Designing a minibinder against an anti-sigma factor antagonist

An arginine stands out from one helix of the target, a positive charge between a leucine and an aspartate. Nearby lies a second stretch, made of isoleucine, threonine, glycine, leucine and glutamines. The site belongs to an anti-sigma factor antagonist from Saccharomonospora piscinae, and the binder is a 63-residue miniprotein. All structures and binding effects described here come from computation, and none from measurement.

Target sequence: MTQSCTTRITHHDAITVLRLHGELDLLGTQELGKELEQACEAAQRGVVADLTGLTFLSSSGLSQLLRLADVCARRKVELRVLAPTRVTYRPLQITGLDQQLTVLTSTLDEALASLDPAATSATADAVAG

Starting binder sequence: SNPLEALFGMDGKDQRRILKIWVKNQGYTIDELREEAEEIEDPENKRKIREAIEDAERELAAQ

Modelled complex:
């Protein structure tokens, strides 16, 4: 059976990357929600939710991002949401979540750099914020 | 169109969380949100959104 959404979880030093593809809707969140939350529970210093490959982001998907943000906040783990396409940035903008979450419209490499303790990525945060 | 439509399908707790963001950070007032909610055609979404607005107002007043 074909999944609505898929994830690939990778680790870059102390940073966990959640790379999503497909449609993050009600079905996608039902299929992936626990795995994504567990990855945030196990994260060390930071999480990048990479939405570049999403073709759709519903209200249920936004709720899932809020759950990840809640887990990260409780664990004092930094969260970056990488949303470089209109499909993902627009729903975040409409709901105002782009002002509550750290949303980046750049590349994964730049998102990872923003989490480097010696980072020179303050400019990327200013553009997003 | 009606900005509250972005909240359809969410749990009530997420709806009121976002509504609080709209009031605190995006210049909405509770009265404006009530007015927008009255224009919702679907009775179930209207009911849920009305309840979320009341809960958001109560929580904002308690801060």
């Amino acid at each position: 059976m074909t999944q609505s959404c898929t994830t690939r979880i990778t680790h870059h030093d102390a940073i966990t990357v959640l790379r999503l593809h497909g449609e993050l809707d009600l079905l996608g969140t039902q299929e992936l929600g626990k795995e994504l939350e567990q990855a945030c529970e196990a994260a060390q210093r930071g999480v990048v939710a990479d939405l570049t490959g999403l073709t759709f982001l519903s209200s249920s998907g936004l709720s899932q991002l809020l759950r990840l943000a809640d887990v990260c906040a409780r664990r004092k783990v930094e969260l970056r949401v990488l949303a470089p396409t209109r499909v993902t940035y627009r729903p975040l903008q409409i709901t105002g979540l782009d002002q509550q979450l750290t949303v980046l419209t750049s590349t994964l490499d730049e998102a990872l750099a923003s989490l480097d303790p010696a980072a020179t990525s303050a400019t990327a945060d200013a553009v997003a914020g | 169109s009606n900005p509250l439509e972005a909240l359809f399908g969410m749990d009530g707790k997420d709806q009121r969380r976002i509504l609080k963001i709209w009031v605190k950070n995006q210049g909405y007032t509770i009265d404006e949100l009530r007015e927008e909610a009255e224009e919702i055609e679907d009775p179930e979404n209207k009911r849920k959104i009305r309840e979320a607005i009341e809960d958001a107002e109560r929580e904002l007043a308690a801060q």

The starting binder meets the target through its second helix and the loop just before it. Every change below is to the binder, and each design is built on, and compared with, the best design so far.

What does Asn25→Lys do?

Prediction: The design ranks lower. Asn25, in the second helix, only grazes the target's Gln99, and the longer, charged lysine only grazes Gln100. Trading one faint contact for another does not explain the drop.

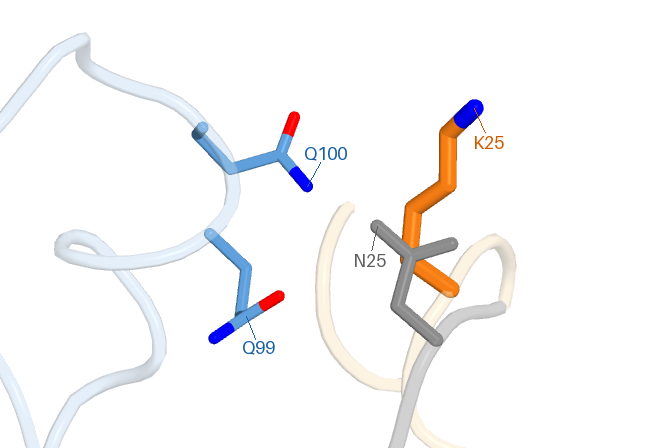
Asn25→Lys beside the target's Gln99 and Gln100, with the old side chain gray, the new one orange and target residues blue. In every panel, a dashed line is a polar contact in that particular model; the text follows the consensus of the predictions, so the two can differ.

How does Lys13→Met + Asp14→Asn + Arg17→Gln fare?

Prediction: Binding is greatly reduced, and the model cannot place the binder reliably. In the starting design, Asp14 hydrogen-bonds to the target's Ser63 and forms a salt bridge with its Arg67, while Arg17 rests against Leu66 and pairs with Asp70. Neutral residues remove the like charges that Lys13 and Arg17 hold near Arg67, but they also rule out both salt bridges, probably the greater cost.

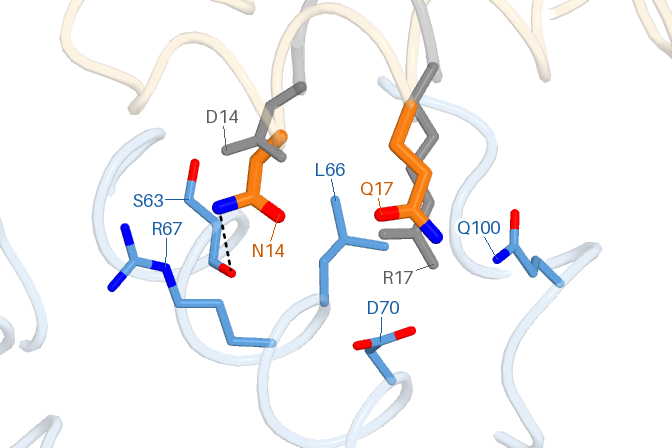
Asp14→Asn and Arg17→Gln with the target's Ser63, Leu66, Arg67 and Asp70.

What follows from Arg17→Asp + Ile18→Val + Gln26→Arg?

Prediction: This design ranks far lower, with no dependable binding position. Aspartate at 17 would face the target's Asp70 with a like charge. Valine shortens the side chain that lies against target Thr95 and Leu97, and arginine adds charge where Gln26 skims the stretch from Gln93 to Gln99. Any of these could contribute.

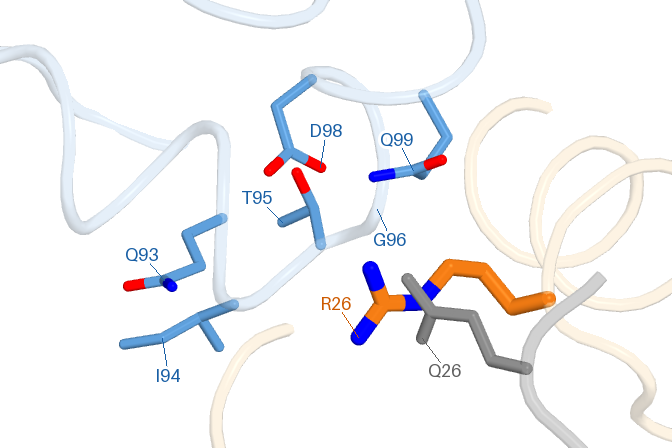
Gln26→Arg near the target's Gln93, Ile94, Thr95, Gly96 and Gln99.

What is the effect of Phe8→Leu?

Prediction: By the model, the design is less likely to bind. This loop residue makes a backbone hydrogen bond to the target's Ser59, and leucine keeps it. The contacts offer no reason for the loss, though the aromatic ring may support the binder's own loop.

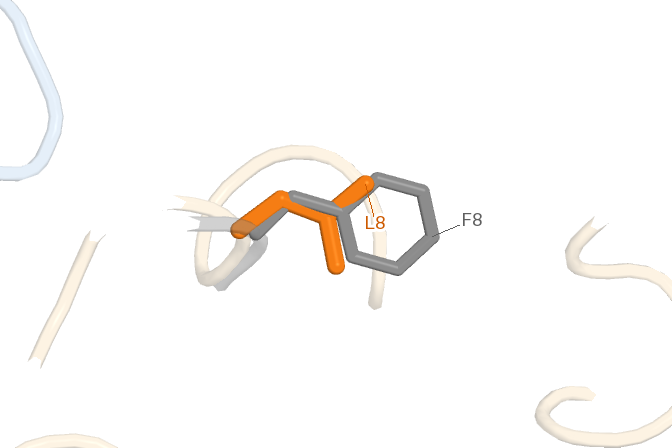
Phe8→Leu, with no target residue close enough to be drawn.

And Phe8→Arg + Lys13→Gly + Asp14→Asn?

Prediction: Binding falls steeply, and the binder's placement becomes uncertain. Asparagine resembles Asp14 in shape but has no charge to pair with the target's Arg67. The loop also loses its aromatic ring, and glycine tends to loosen a helix, so the cause may be shared.

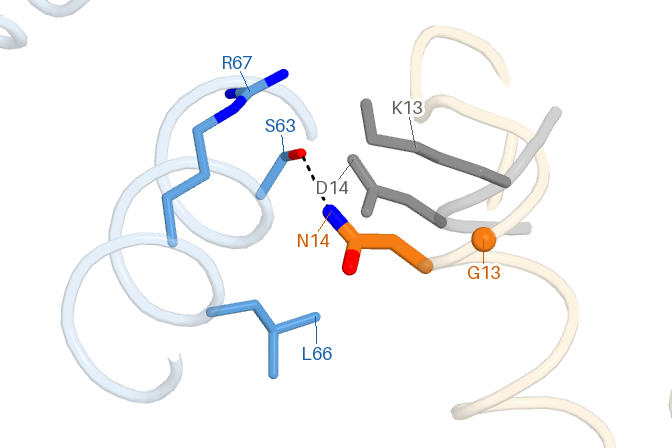
Asp14→Asn and Lys13→Gly with the target's Ser63, Leu66 and Arg67.

Where does Gly9→Tyr + Met10→Asn + Asp14→Phe rank?

Prediction: It ranks far lower, and no trustworthy complex emerges. Tyrosine adds bulk where Gly9 brushes the target's Ser59 and Ser60. Polar asparagine replaces a methionine that lies against Ser59 and Leu62. Phenylalanine can reproduce neither Asp14's hydrogen bond to Ser63 nor its salt bridge to Arg67.

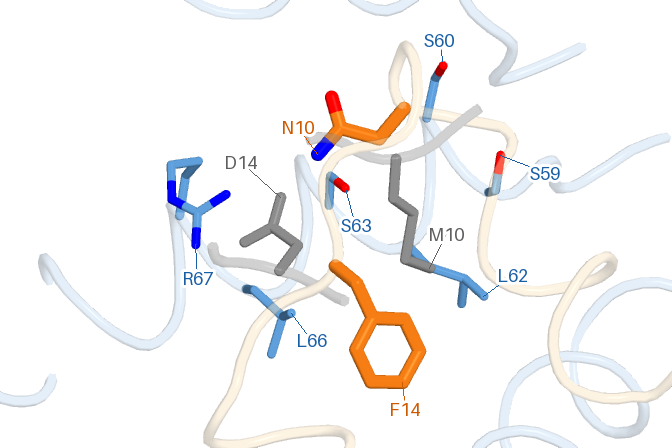
Met10→Asn and Asp14→Phe, laid onto the earlier design's pose, with the target's Ser59, Leu62, Ser63 and Arg67.

What happens with Lys13→Trp + Asp14→Glu + Arg17→Tyr?

Prediction: The design is much less likely to bind, and the model finds no firm position for it. Position 14 stays negative but grows longer, two large rings now face the target's helix, and tyrosine cannot replace Arg17's salt bridge to target Asp70. Their separate effects cannot be told apart here.

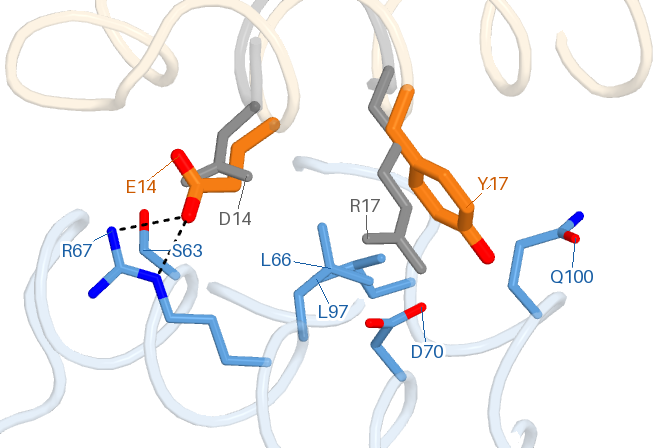
Asp14→Glu and Arg17→Tyr with the target's Ser63, Leu66, Arg67 and Asp70.

What about Asp14→Glu alone?

Prediction: Binding is greatly reduced, and the docking is again unreliable. Glutamate keeps the charge and adds just one methylene group, so charge alone is not enough. Aspartate's shorter reach probably lets it meet the target's Ser63 and Arg67 together.

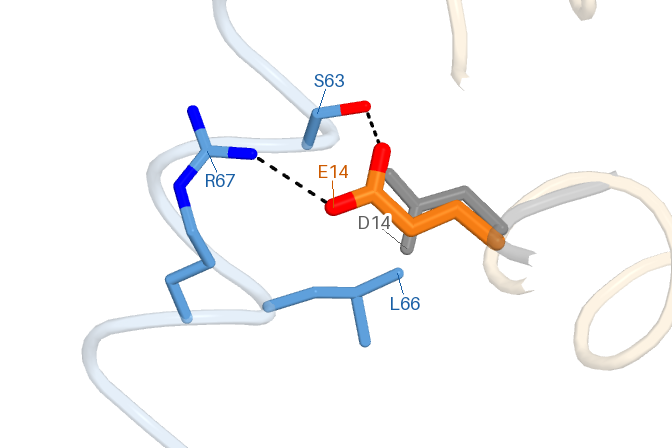
Asp14→Glu with the target's Ser63, Leu66 and Arg67.

How does Gly9→Ser + Lys13→Arg + Asp14→Ala compare?

Prediction: The design ranks far lower, without a credible placement. Alanine offers nothing polar to the target's Ser63 or Arg67, while arginine at 13 keeps a positive charge near Arg67. Serine may also restrict the loop. Losing Asp14 is a likely cause, though it is not isolated here.

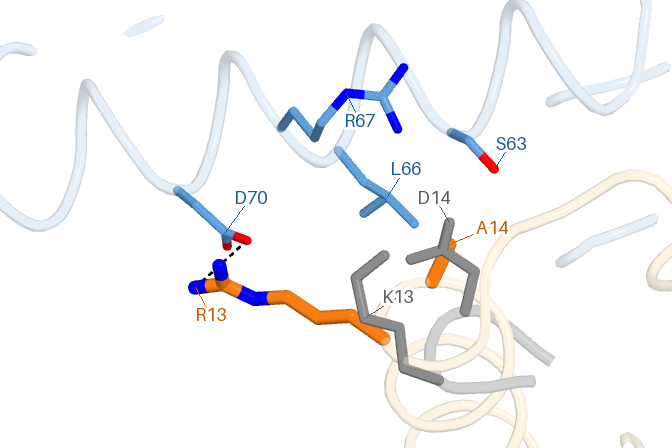
Asp14→Ala and Lys13→Arg with the target's Ser63, Leu66, Arg67 and Asp70.

What does Phe8→Ser do?

Prediction: Binding is reduced. As with leucine, the backbone hydrogen bond to the target's Ser59 survives. A nonpolar and a small polar replacement both fall short, which suggests that the ring contributes something the target contacts do not show.

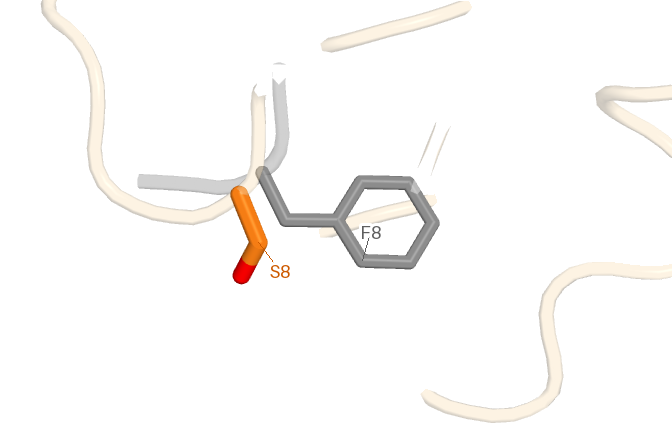
Phe8→Ser, with no target residue near enough to appear.

What comes of Ala6→Val?

Prediction: Binding is improved. Ala6, in the first helix, only just reaches the target's Ser59, Ile94 and Thr95, whereas valine sits snugly against Ile94 and Thr95. Its extra methyl groups probably fill a gap beside the nonpolar parts of those side chains. This becomes the best design so far, and Val6 is carried forward.

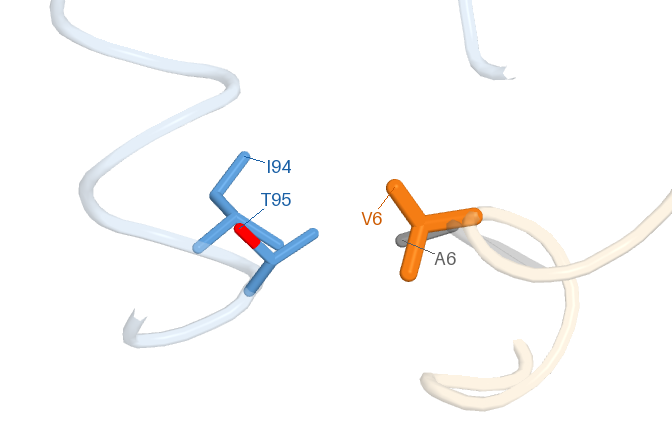
Ala6→Val with the target's Ile94 and Thr95.

How does Ile18→Pro fare?

Prediction: It ranks far lower, and the model loses confidence in where the binder sits. Ile18 presses against the target's Thr95 and Leu97. Proline has less reach and lacks the backbone NH that a helix relies on, so it may both thin the packing and distort the binder's main contact helix.

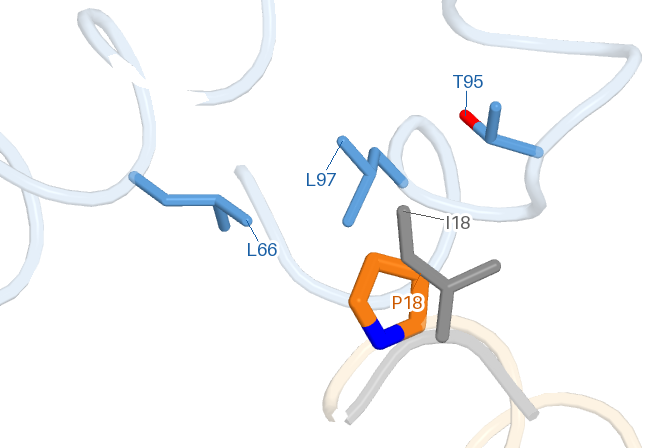
Ile18→Pro, laid onto the earlier design's pose, with the target's Leu66, Thr95 and Leu97.

What is the effect of Gln26→Leu?

Prediction: Binding is essentially unchanged. Glutamine lightly touches the target's Gln93 through Gly96 and also Gln99, while leucine lightly touches only Gly96 and Gln99. Neither makes a firm contact, which may be why the swap matters little. The change is not kept.

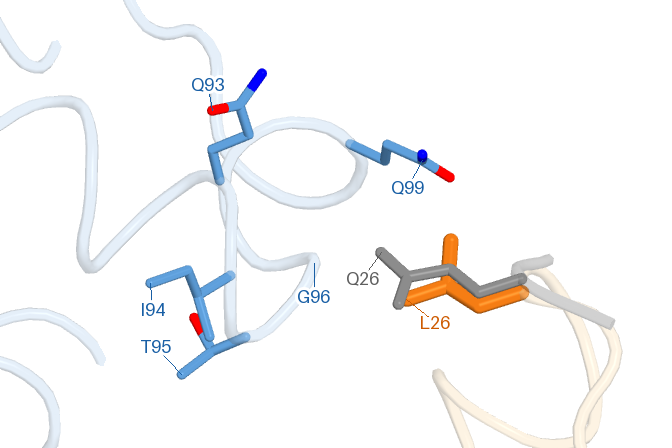
Gln26→Leu with the target's Gln93, Ile94, Thr95, Gly96 and Gln99.

What happens with Trp22→Met + Asn25→Lys + Gln26→Leu?

Prediction: The design ranks higher, and all three changes are carried forward. Methionine gives up tryptophan's hydrogen bond to the backbone of target Thr95 but stays in contact with that residue. Lys25 now lies along the target's Gln99 and Gln100, and Leu26 settles against Thr95 and Gly96, where their predecessors made only glancing contact. Elsewhere, Asp14 loses a contact with target Leu66.

Neither Lys25 nor Leu26 helps when tried alone in earlier designs. Replacing the bulky tryptophan may let this end of the helix sit closer, but Met22 is never tried alone, so the credit belongs to the combination.

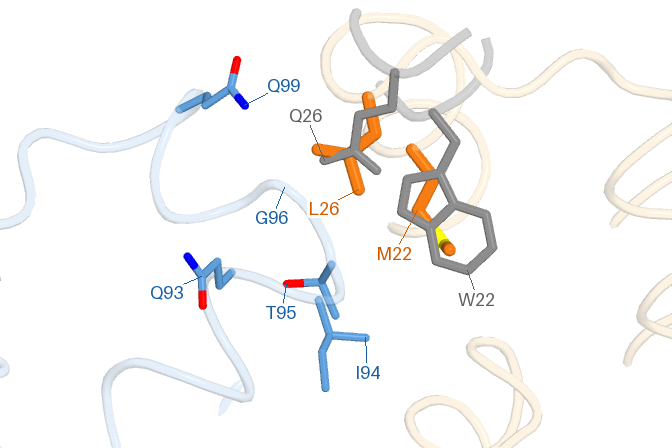
Gln26→Leu and Trp22→Met with the target's Ile94, Thr95, Gly96 and Gln99.

And Met22→Leu?

Prediction: By the model, this design is less likely to bind. Leucine still meets the target's Thr95, but binder Lys25 loses its contact with Gln99, and binder Arg17 comes close to the like charge of Arg67. The branched side chain may seat the helix differently from flexible methionine. Met22 stays.

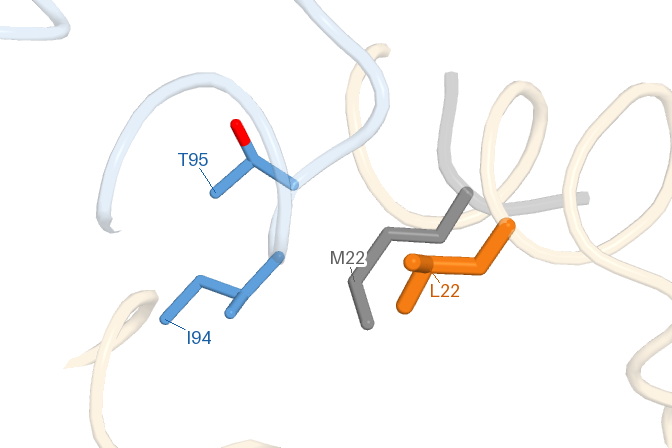
Met22→Leu with the target's Ile94 and Thr95.

Where does Ile21→Asn rank?

Prediction: It ranks far lower, with no reliable bound arrangement. In the best design so far, Ile21 nestles against the target's Leu66, Gly96 and Gln100, bridging the two parts of the site. Asparagine probably fails to replace that nonpolar packing, and its amide is costly to bury without hydrogen-bond partners.

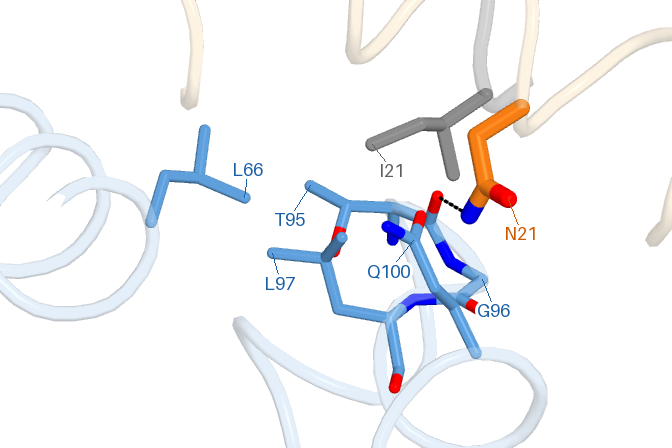
Ile21→Asn with the target's Leu66, Thr95, Gly96, Leu97 and Gln100.

What follows from Gly12→Ala + Ile49→Leu?

Prediction: Binding is improved, and both changes are kept. Neither position, in the second and fourth helices respectively, makes steady contact with the target before or after, so contacts do not explain the gain. Alanine generally suits a helix better than glycine, and leucine better than isoleucine, so either or both may steady the binder's fold.

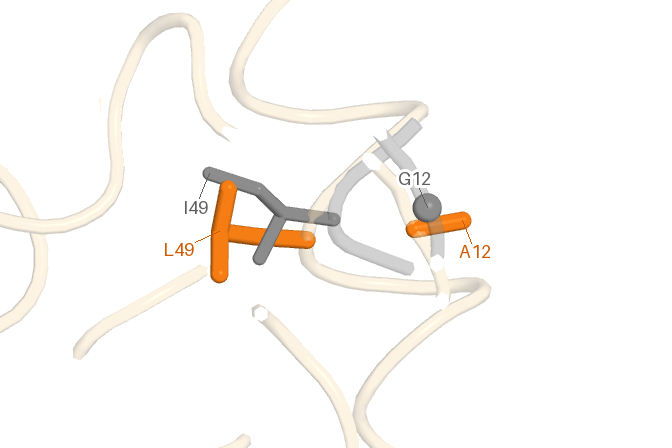
Gly12→Ala and Ile49→Leu, with no target residue close enough to be drawn.

That design is the best overall. It ranks far higher than the start, has a confidently predicted interface, and carries Ala6→Val + Gly12→Ala + Trp22→Met + Asn25→Lys + Gln26→Leu + Ile49→Leu.

Final binder sequence: SNPLEVLFGMDAKDQRRILKIMVKKLGYTIDELREEAEEIEDPENKRKLREAIEDAERELAAQ

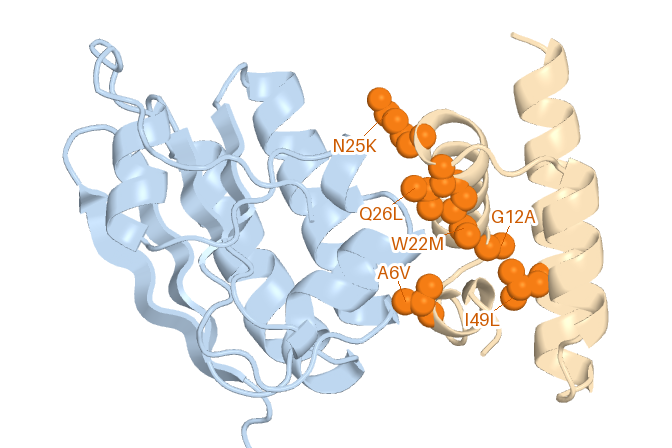
The whole final complex, with the target pale blue, the binder pale orange and the side chains that differ from the start as orange spheres.

What does this target want from a binder?

Along the target's Ser59 to Asp70 helix, the predictions favor precisely placed polar groups. Binder position 14 calls for aspartate, which keeps its hydrogen bond to Ser63 in the final design, although the starting salt bridge to Arg67 is no longer seen. Arg17 pairs with Asp70 and rests against Leu66, but its replacements are only tested alongside other changes. In the loop, phenylalanine is preferred at 8, where the backbone bonds to Ser59, with Met10 touching the same serine.

Around the target's Ile94 to Gln100, the predictions favor close, largely nonpolar packing. Binder Val6 meets Ile94 and Thr95, Ile18 spans Leu66 and Thr95, and Ile21 covers Gly96 and Gln100. Met22, Lys25 and Leu26 are favored as a set, against Thr95, the two glutamines and Gly96 respectively. Away from the interface, Ala12 and Leu49 are favored as a pair.

The predictions argue against replacing Asp14, even with glutamate, and against proline at 18, asparagine at 21, leucine in place of Met22, and leucine or serine at 8.